# Variants of a nanobody against the ribonuclease P protein component

The starting design is a nanobody modelled against the ribonuclease P protein component from Gammaproteobacteria. Its CDR3 lies along a target strand, its acidic CDR2 faces an arginine-bearing loop, and CDR1 and the framework add packing.

Target sequence: MARFTRRARLSKPGDFDTAFERGRRIQERHLTAIVVANALGHPRLGLAIARKSVALATQRNRIKRVIRESFRMHQHELGALDIVILARPGCAHAGAAGLNRSLERLWSRIAALSASSSSA

Starting nanobody: EVQLVESGGGLVQPGGSLRLSCAASGFTISNYFMSWVRQAPGKGLEWIGEIDPEGDTEYNPSLKSLVTISRDNSKNTLYLQMNSLRAEDTATYYCTAWYAEDSPVGVPYDYWGQGTTVTVSS

Numbering is sequential along each chain and follows no antibody scheme. All structures and effects on binding are a model's presumably reasonable estimates, not measurements. Each round compares a variant with the parent, the best design so far. Mutated residues are always the binder's.

## Round 1: glutamate in place of Thr57

Thr57 in CDR2 only grazes target Arg29. Glutamate here is predicted to improve binding and is carried forward. It makes no lasting contact, although binder Ser103 gains a hydrogen bond to target Arg25, and binder Val105 gains packing and a backbone hydrogen bond with target Gly23. The added negative charge may suit this basic surface.

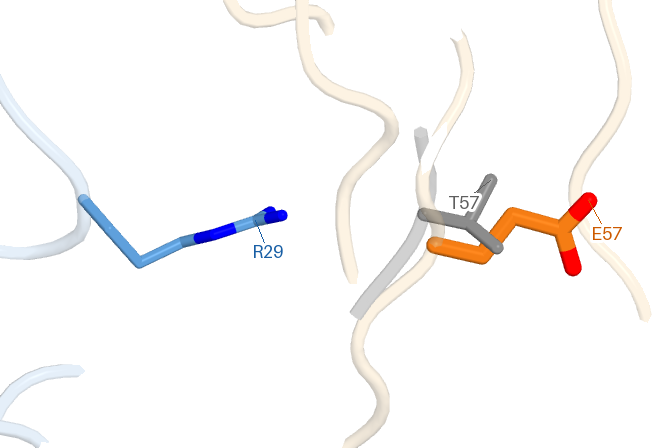
Glutamate (orange) in place of Thr57 (gray), with target Arg29 (blue). Here and below, any dashes link polar atoms that lie close in one sampled model; the description keeps to bonds found in a majority of the models.

## Round 2: tyrosines in place of Trp98 and Asp102

In CDR3, Trp98 rests against target Gln27, Arg88 and Pro89, and Asp102 against target Ile26. The two tyrosines are predicted to destabilize the complex greatly, so the parent stays. The model cannot place the variant reliably, and neither mutation can be blamed alone.

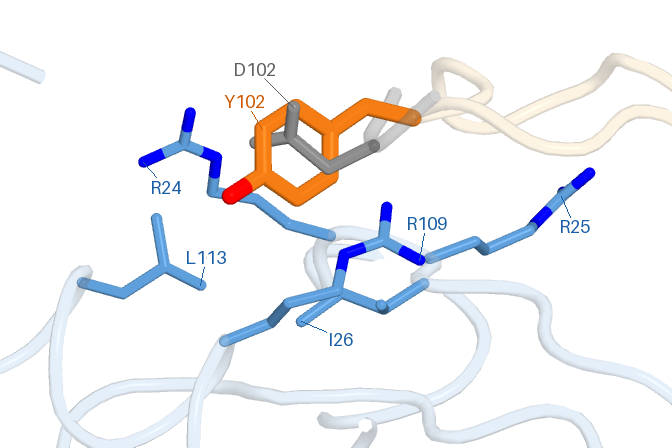
Tyrosine in place of Asp102, with target Arg24, Ile26 and Arg109.

## Round 3: glutamate in place of Tyr109

Tyr109 in CDR3 lies against target Arg25, and its backbone hydrogen-bonds to target Gln27. The glutamate variant is expected to be a much weaker binder and is dropped. No dependable pose emerges; perhaps a carboxylate here sheds water without finding a well-placed partner.

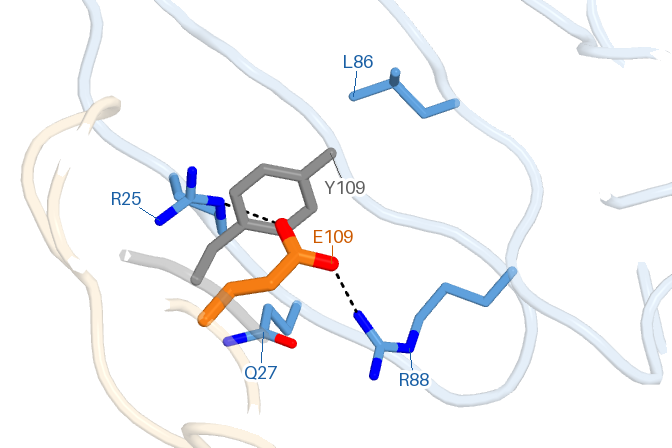
Glutamate in place of Tyr109, with target Arg25, Gln27, Leu86 and Arg88.

## Round 4: leucine in place of Ser103, tyrosine in place of Val105

Within CDR3, Ser103 pairs backbone to backbone with target Arg25, while Val105 nestles against target Phe20 through Arg24 and Ile34. By the model, the double mutant is far less likely to bind, and the parent stands. Its placement is uncertain, but the larger side chains may crowd this closely fitted stretch.

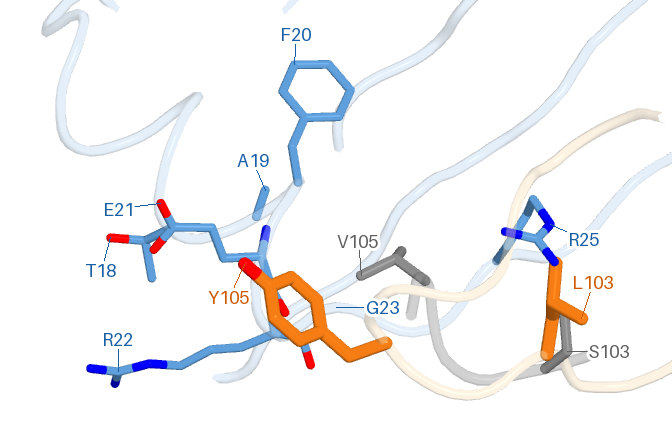
Leucine and tyrosine in place of Ser103 and Val105, overlaid on the parent's pose, with target Phe20, Gly23 and Arg25.

## Round 5: glycines in place of Ala100 and Tyr109

The backbones of these CDR3 residues hydrogen-bond to target Arg109 and Gln27, respectively, and the tyrosine also touches target Arg25. Predicted binding is essentially unchanged with the glycines, and the parent is retained. Both backbone bonds survive, which may explain the tolerance. Target Arg88 switches its salt bridge from binder Glu50 to binder Asp110.

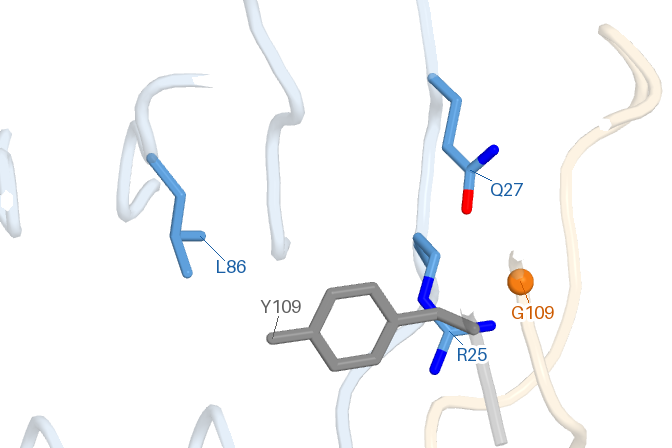
Glycine in place of Tyr109, with target Arg25, Gln27 and Leu86.

## Round 6: arginine in place of Val105

Val105 occupies the niche beside target Phe20 and Ile34. Arginine is predicted to impair binding severely and is not kept. The variant has no trustworthy pose, plausibly because a long cation fits poorly beside target Arg22 and Arg24.

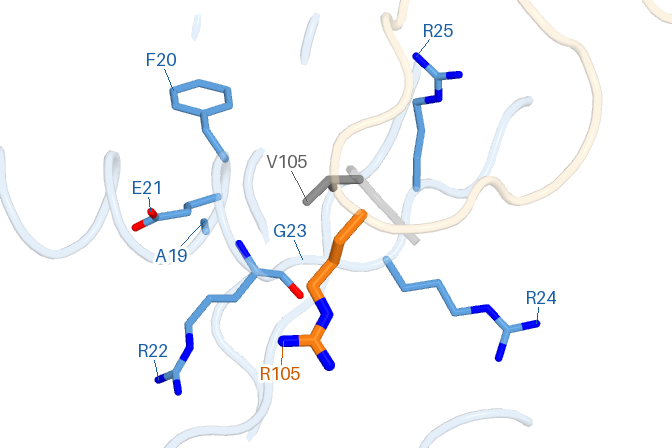
Arginine in place of Val105, with target Ala19 through Arg25.

## Round 7: aspartates in place of Glu58 and Trp98

Glu58 in CDR2 forms a salt bridge with target Arg29 and a hydrogen bond with target His30, packing against both. Trp98 covers target Gln27, Arg88 and Pro89. Together the mutations are predicted to stabilize the complex greatly, and the variant becomes the parent.

Asp98 forms a salt bridge with target Arg88. The shorter Asp58 still touches target Arg29 and hydrogen-bonds to His30, but loses its salt bridge. The new charge pair is a plausible source of the gain, although neither mutation is tested alone.

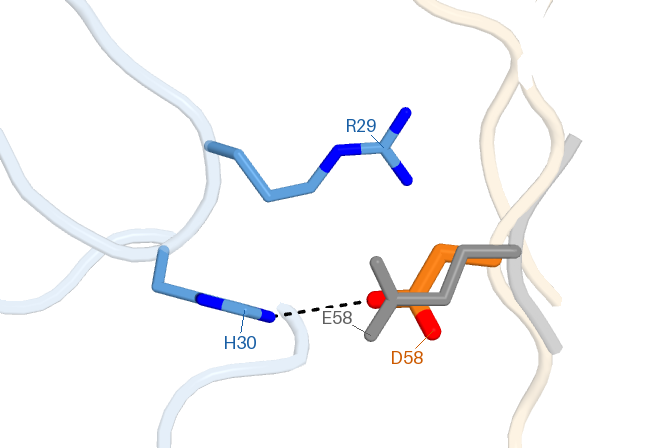
Aspartate in place of Glu58, with target Arg29 and His30.

## Round 8: glutamate in place of Asp58, lysine in place of Tyr99

Asp58 contacts target Arg29 and His30, while Tyr99 in CDR3 hardly reaches target Gln27. This variant is expected to be a stronger binder and takes over as parent. Glu58 recovers its salt bridge to target Arg29, and the Lys99 backbone hydrogen-bonds to target Gln27. Glutamate's longer reach may help, but either mutation could contribute.

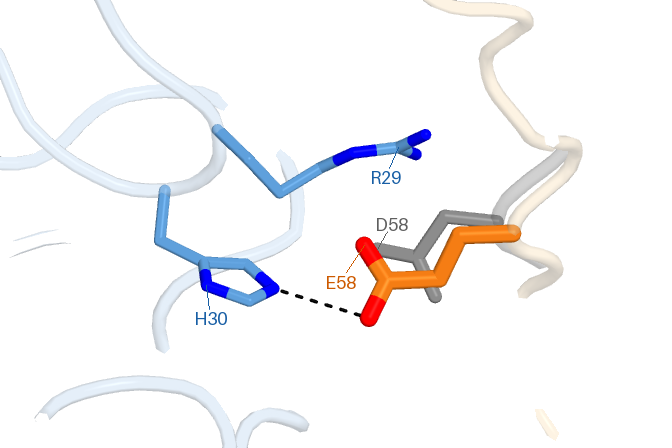
Glutamate in place of Asp58, with target Arg29 and His30.

## Round 9: threonine in place of Ser103

Ser103 holds target Arg25 through a hydrogen bond between backbones. By the model, the threonine variant is about as likely to bind, so serine stays. The bond persists, presumably because an extra methyl group leaves the main chain undisturbed.

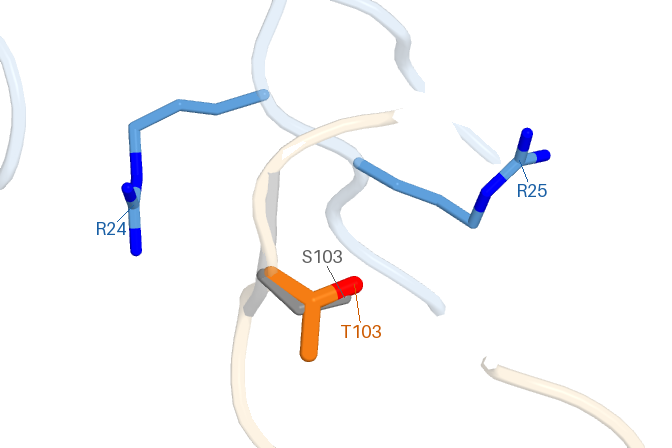
Threonine in place of Ser103, with target Arg24 and Arg25.

## Round 10: glutamate in place of Val105

Val105 touches target Arg22 and Arg24 as well as the nonpolar Phe20 and Ile34. A large destabilization is predicted with glutamate, which is discarded. No reliable pose is found. Since both charges fare badly here, the niche probably favors compact, nonpolar packing over charge pairing.

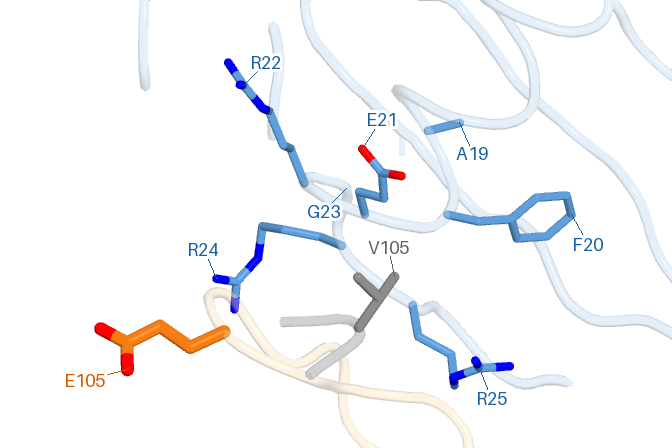
Glutamate in place of Val105, overlaid on the parent's pose, with target Ala19 through Arg25.

## Round 11: tryptophan in place of Phe33, serine in place of Asp102

Phe33 in CDR1 sits against target Gln27, Glu28, Arg29 and Arg88. Asp102 touches target Ile26 and, in this parent, forms a salt bridge with target Arg24. The mutations are predicted to impair binding sharply and are set aside.

Trp33 loses contact with target Gln27, Ser102 offers target Arg24 a hydrogen bond instead of the salt bridge, and binder Ala100 loses its backbone bond to target Arg109. The bulkier ring, the missing charge or both may be responsible.

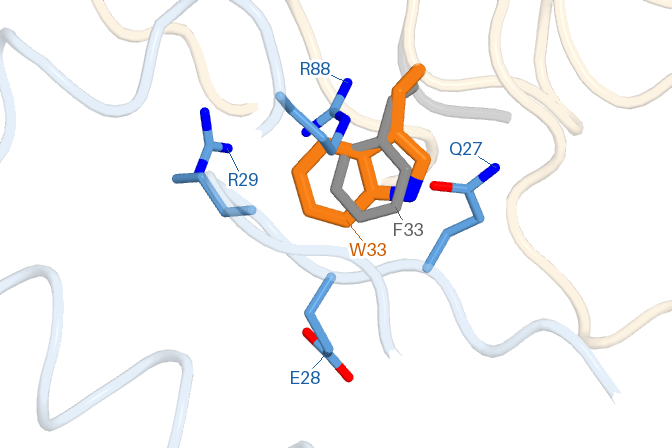
Tryptophan in place of Phe33, with target Gln27, Glu28, Arg29 and Arg88.

## Round 12: leucine in place of Phe33, glycine in place of Asp102

Phe33 spans target Gln27 through Arg29 and Arg88, and Asp102 pairs with target Arg24. A much weaker binder is expected, leaving the parent unchanged. The new contacts cannot be read with confidence, but leucine lacks the flat ring, and glycine removes a charge and may loosen CDR3.

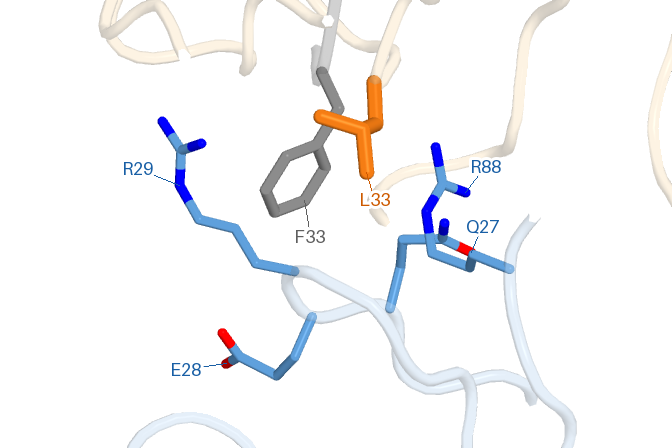
Leucine in place of Phe33, with target Gln27, Glu28, Arg29 and Arg88.

## Round 13: asparagine in place of Asp102, leucine in place of Val105

Asp102 contacts target Arg24 and Ile26, and Val105 fills its niche by target Phe20. The pair is predicted to destabilize the complex and is not adopted. Asn102 loses the salt bridge but hydrogen-bonds to target Arg109. Leu105 keeps target Phe20, Gly23 and Ile34, while trading Glu21, Arg22 and Arg24 for Arg25. Lost charge or shifted packing could account for the decline.

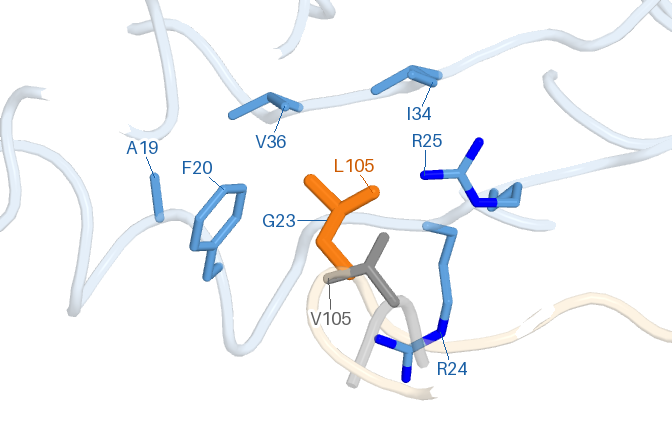
Leucine in place of Val105, with target Phe20, Gly23, Arg25 and Ile34.

## Round 14: glutamine in place of Phe33, serine in place of Glu58

Both original residues lean on target Arg29, and Glu58 also holds target His30. The model rates this variant far less likely to bind, and the parent remains. With no credible pose, a reasonable guess is that losing ring packing and a salt bridge together loosens the hold on this loop.

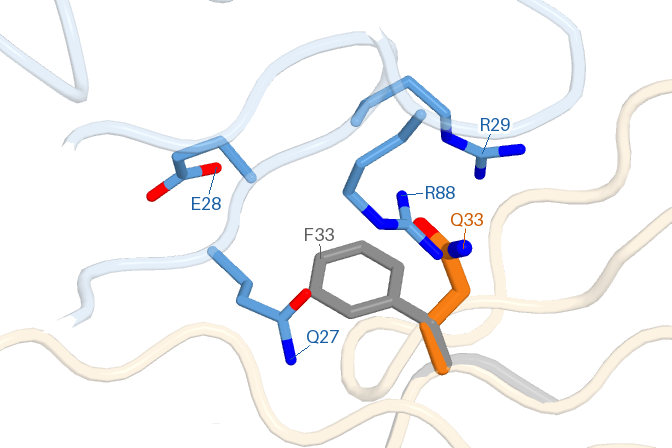
Glutamine in place of Phe33, overlaid on the parent's pose, with target Gln27, Glu28, Arg29 and Arg88.

## Round 15: aspartate in place of Glu58, valine in place of Tyr109

Glu58 engages target Arg29 and His30, and Tyr109 rests on target Arg25. These mutations are predicted to impair binding and are dropped. Val109 still touches target Arg25, while Asp58 again loses the salt bridge and the packing against target His30. Because glycine is tolerated at binder position 109 in round 5, the shorter acid seems the likelier cause.

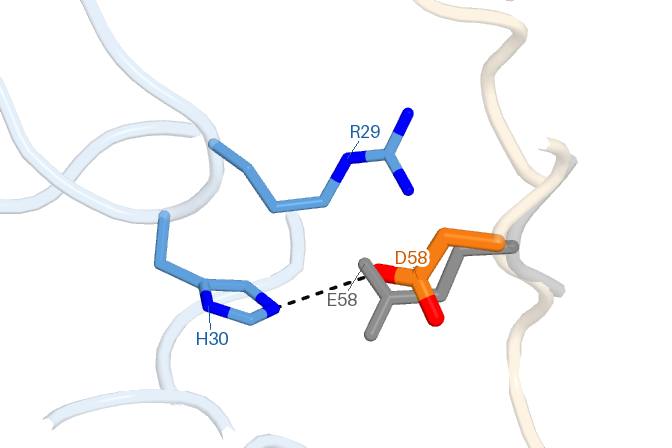
Aspartate in place of Glu58, with target Arg29 and His30.

## Round 16: valine in place of Glu58, glutamine in place of Val105

Glu58 pairs with target Arg29, and Val105 sits against target Phe20 through Arg24 and Ile34. The variant is expected to be a far weaker binder and does not replace the parent. Its pose is unresolved; removing a charge and putting a polar group into the niche may both be costly.

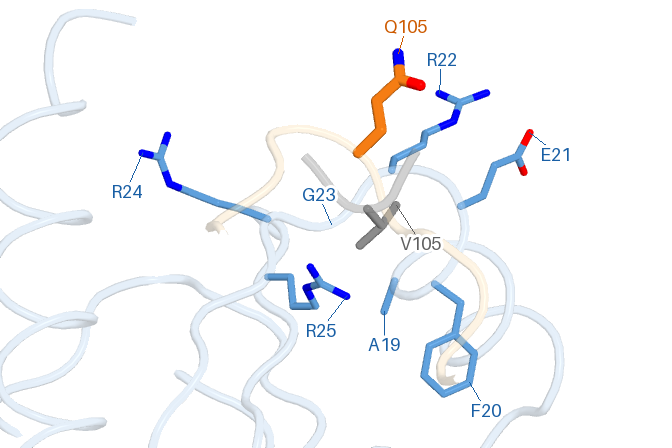
Glutamine in place of Val105, with target Ala19 through Arg25.

## The final design and what the predictions favor

The best design is the round 8 variant, predicted to bind far better than the start. It carries glutamate in place of Thr57, aspartate in place of Trp98 and lysine in place of Tyr99.

Final nanobody: EVQLVESGGGLVQPGGSLRLSCAASGFTISNYFMSWVRQAPGKGLEWIGEIDPEGDEEYNPSLKSLVTISRDNSKNTLYLQMNSLRAEDTATYYCTADKAEDSPVGVPYDYWGQGTTVTVSS

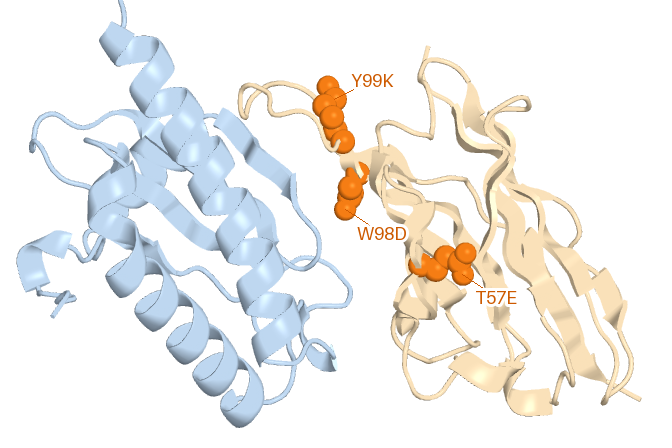
The final complex, with the target pale blue, the binder pale orange and side chains that differ from the start as orange spheres.

The predictions favor acids that reach the target's arginines: binder Glu50, Asp52 and Glu58 at target Arg29, binder Glu50 and Asp98 at target Arg88, and binder Asp102 at target Arg24. Glutamate also helps at binder position 57, without a steady contact. Packing centers on the binder's flat Phe33 and compact, nonpolar Val105, while the CDR3 backbone hydrogen-bonds to target Gly23, Arg25 and Gln27.

Binder position 103 accepts serine or threonine, and positions 100 and 109 tolerate glycine together. The clearest mutations to avoid are arginine or glutamate at binder position 105 and glutamate at 109. Replacing Phe33 or Asp102, or shortening Glu58, also appears unfavorable, although that evidence comes only from paired mutations.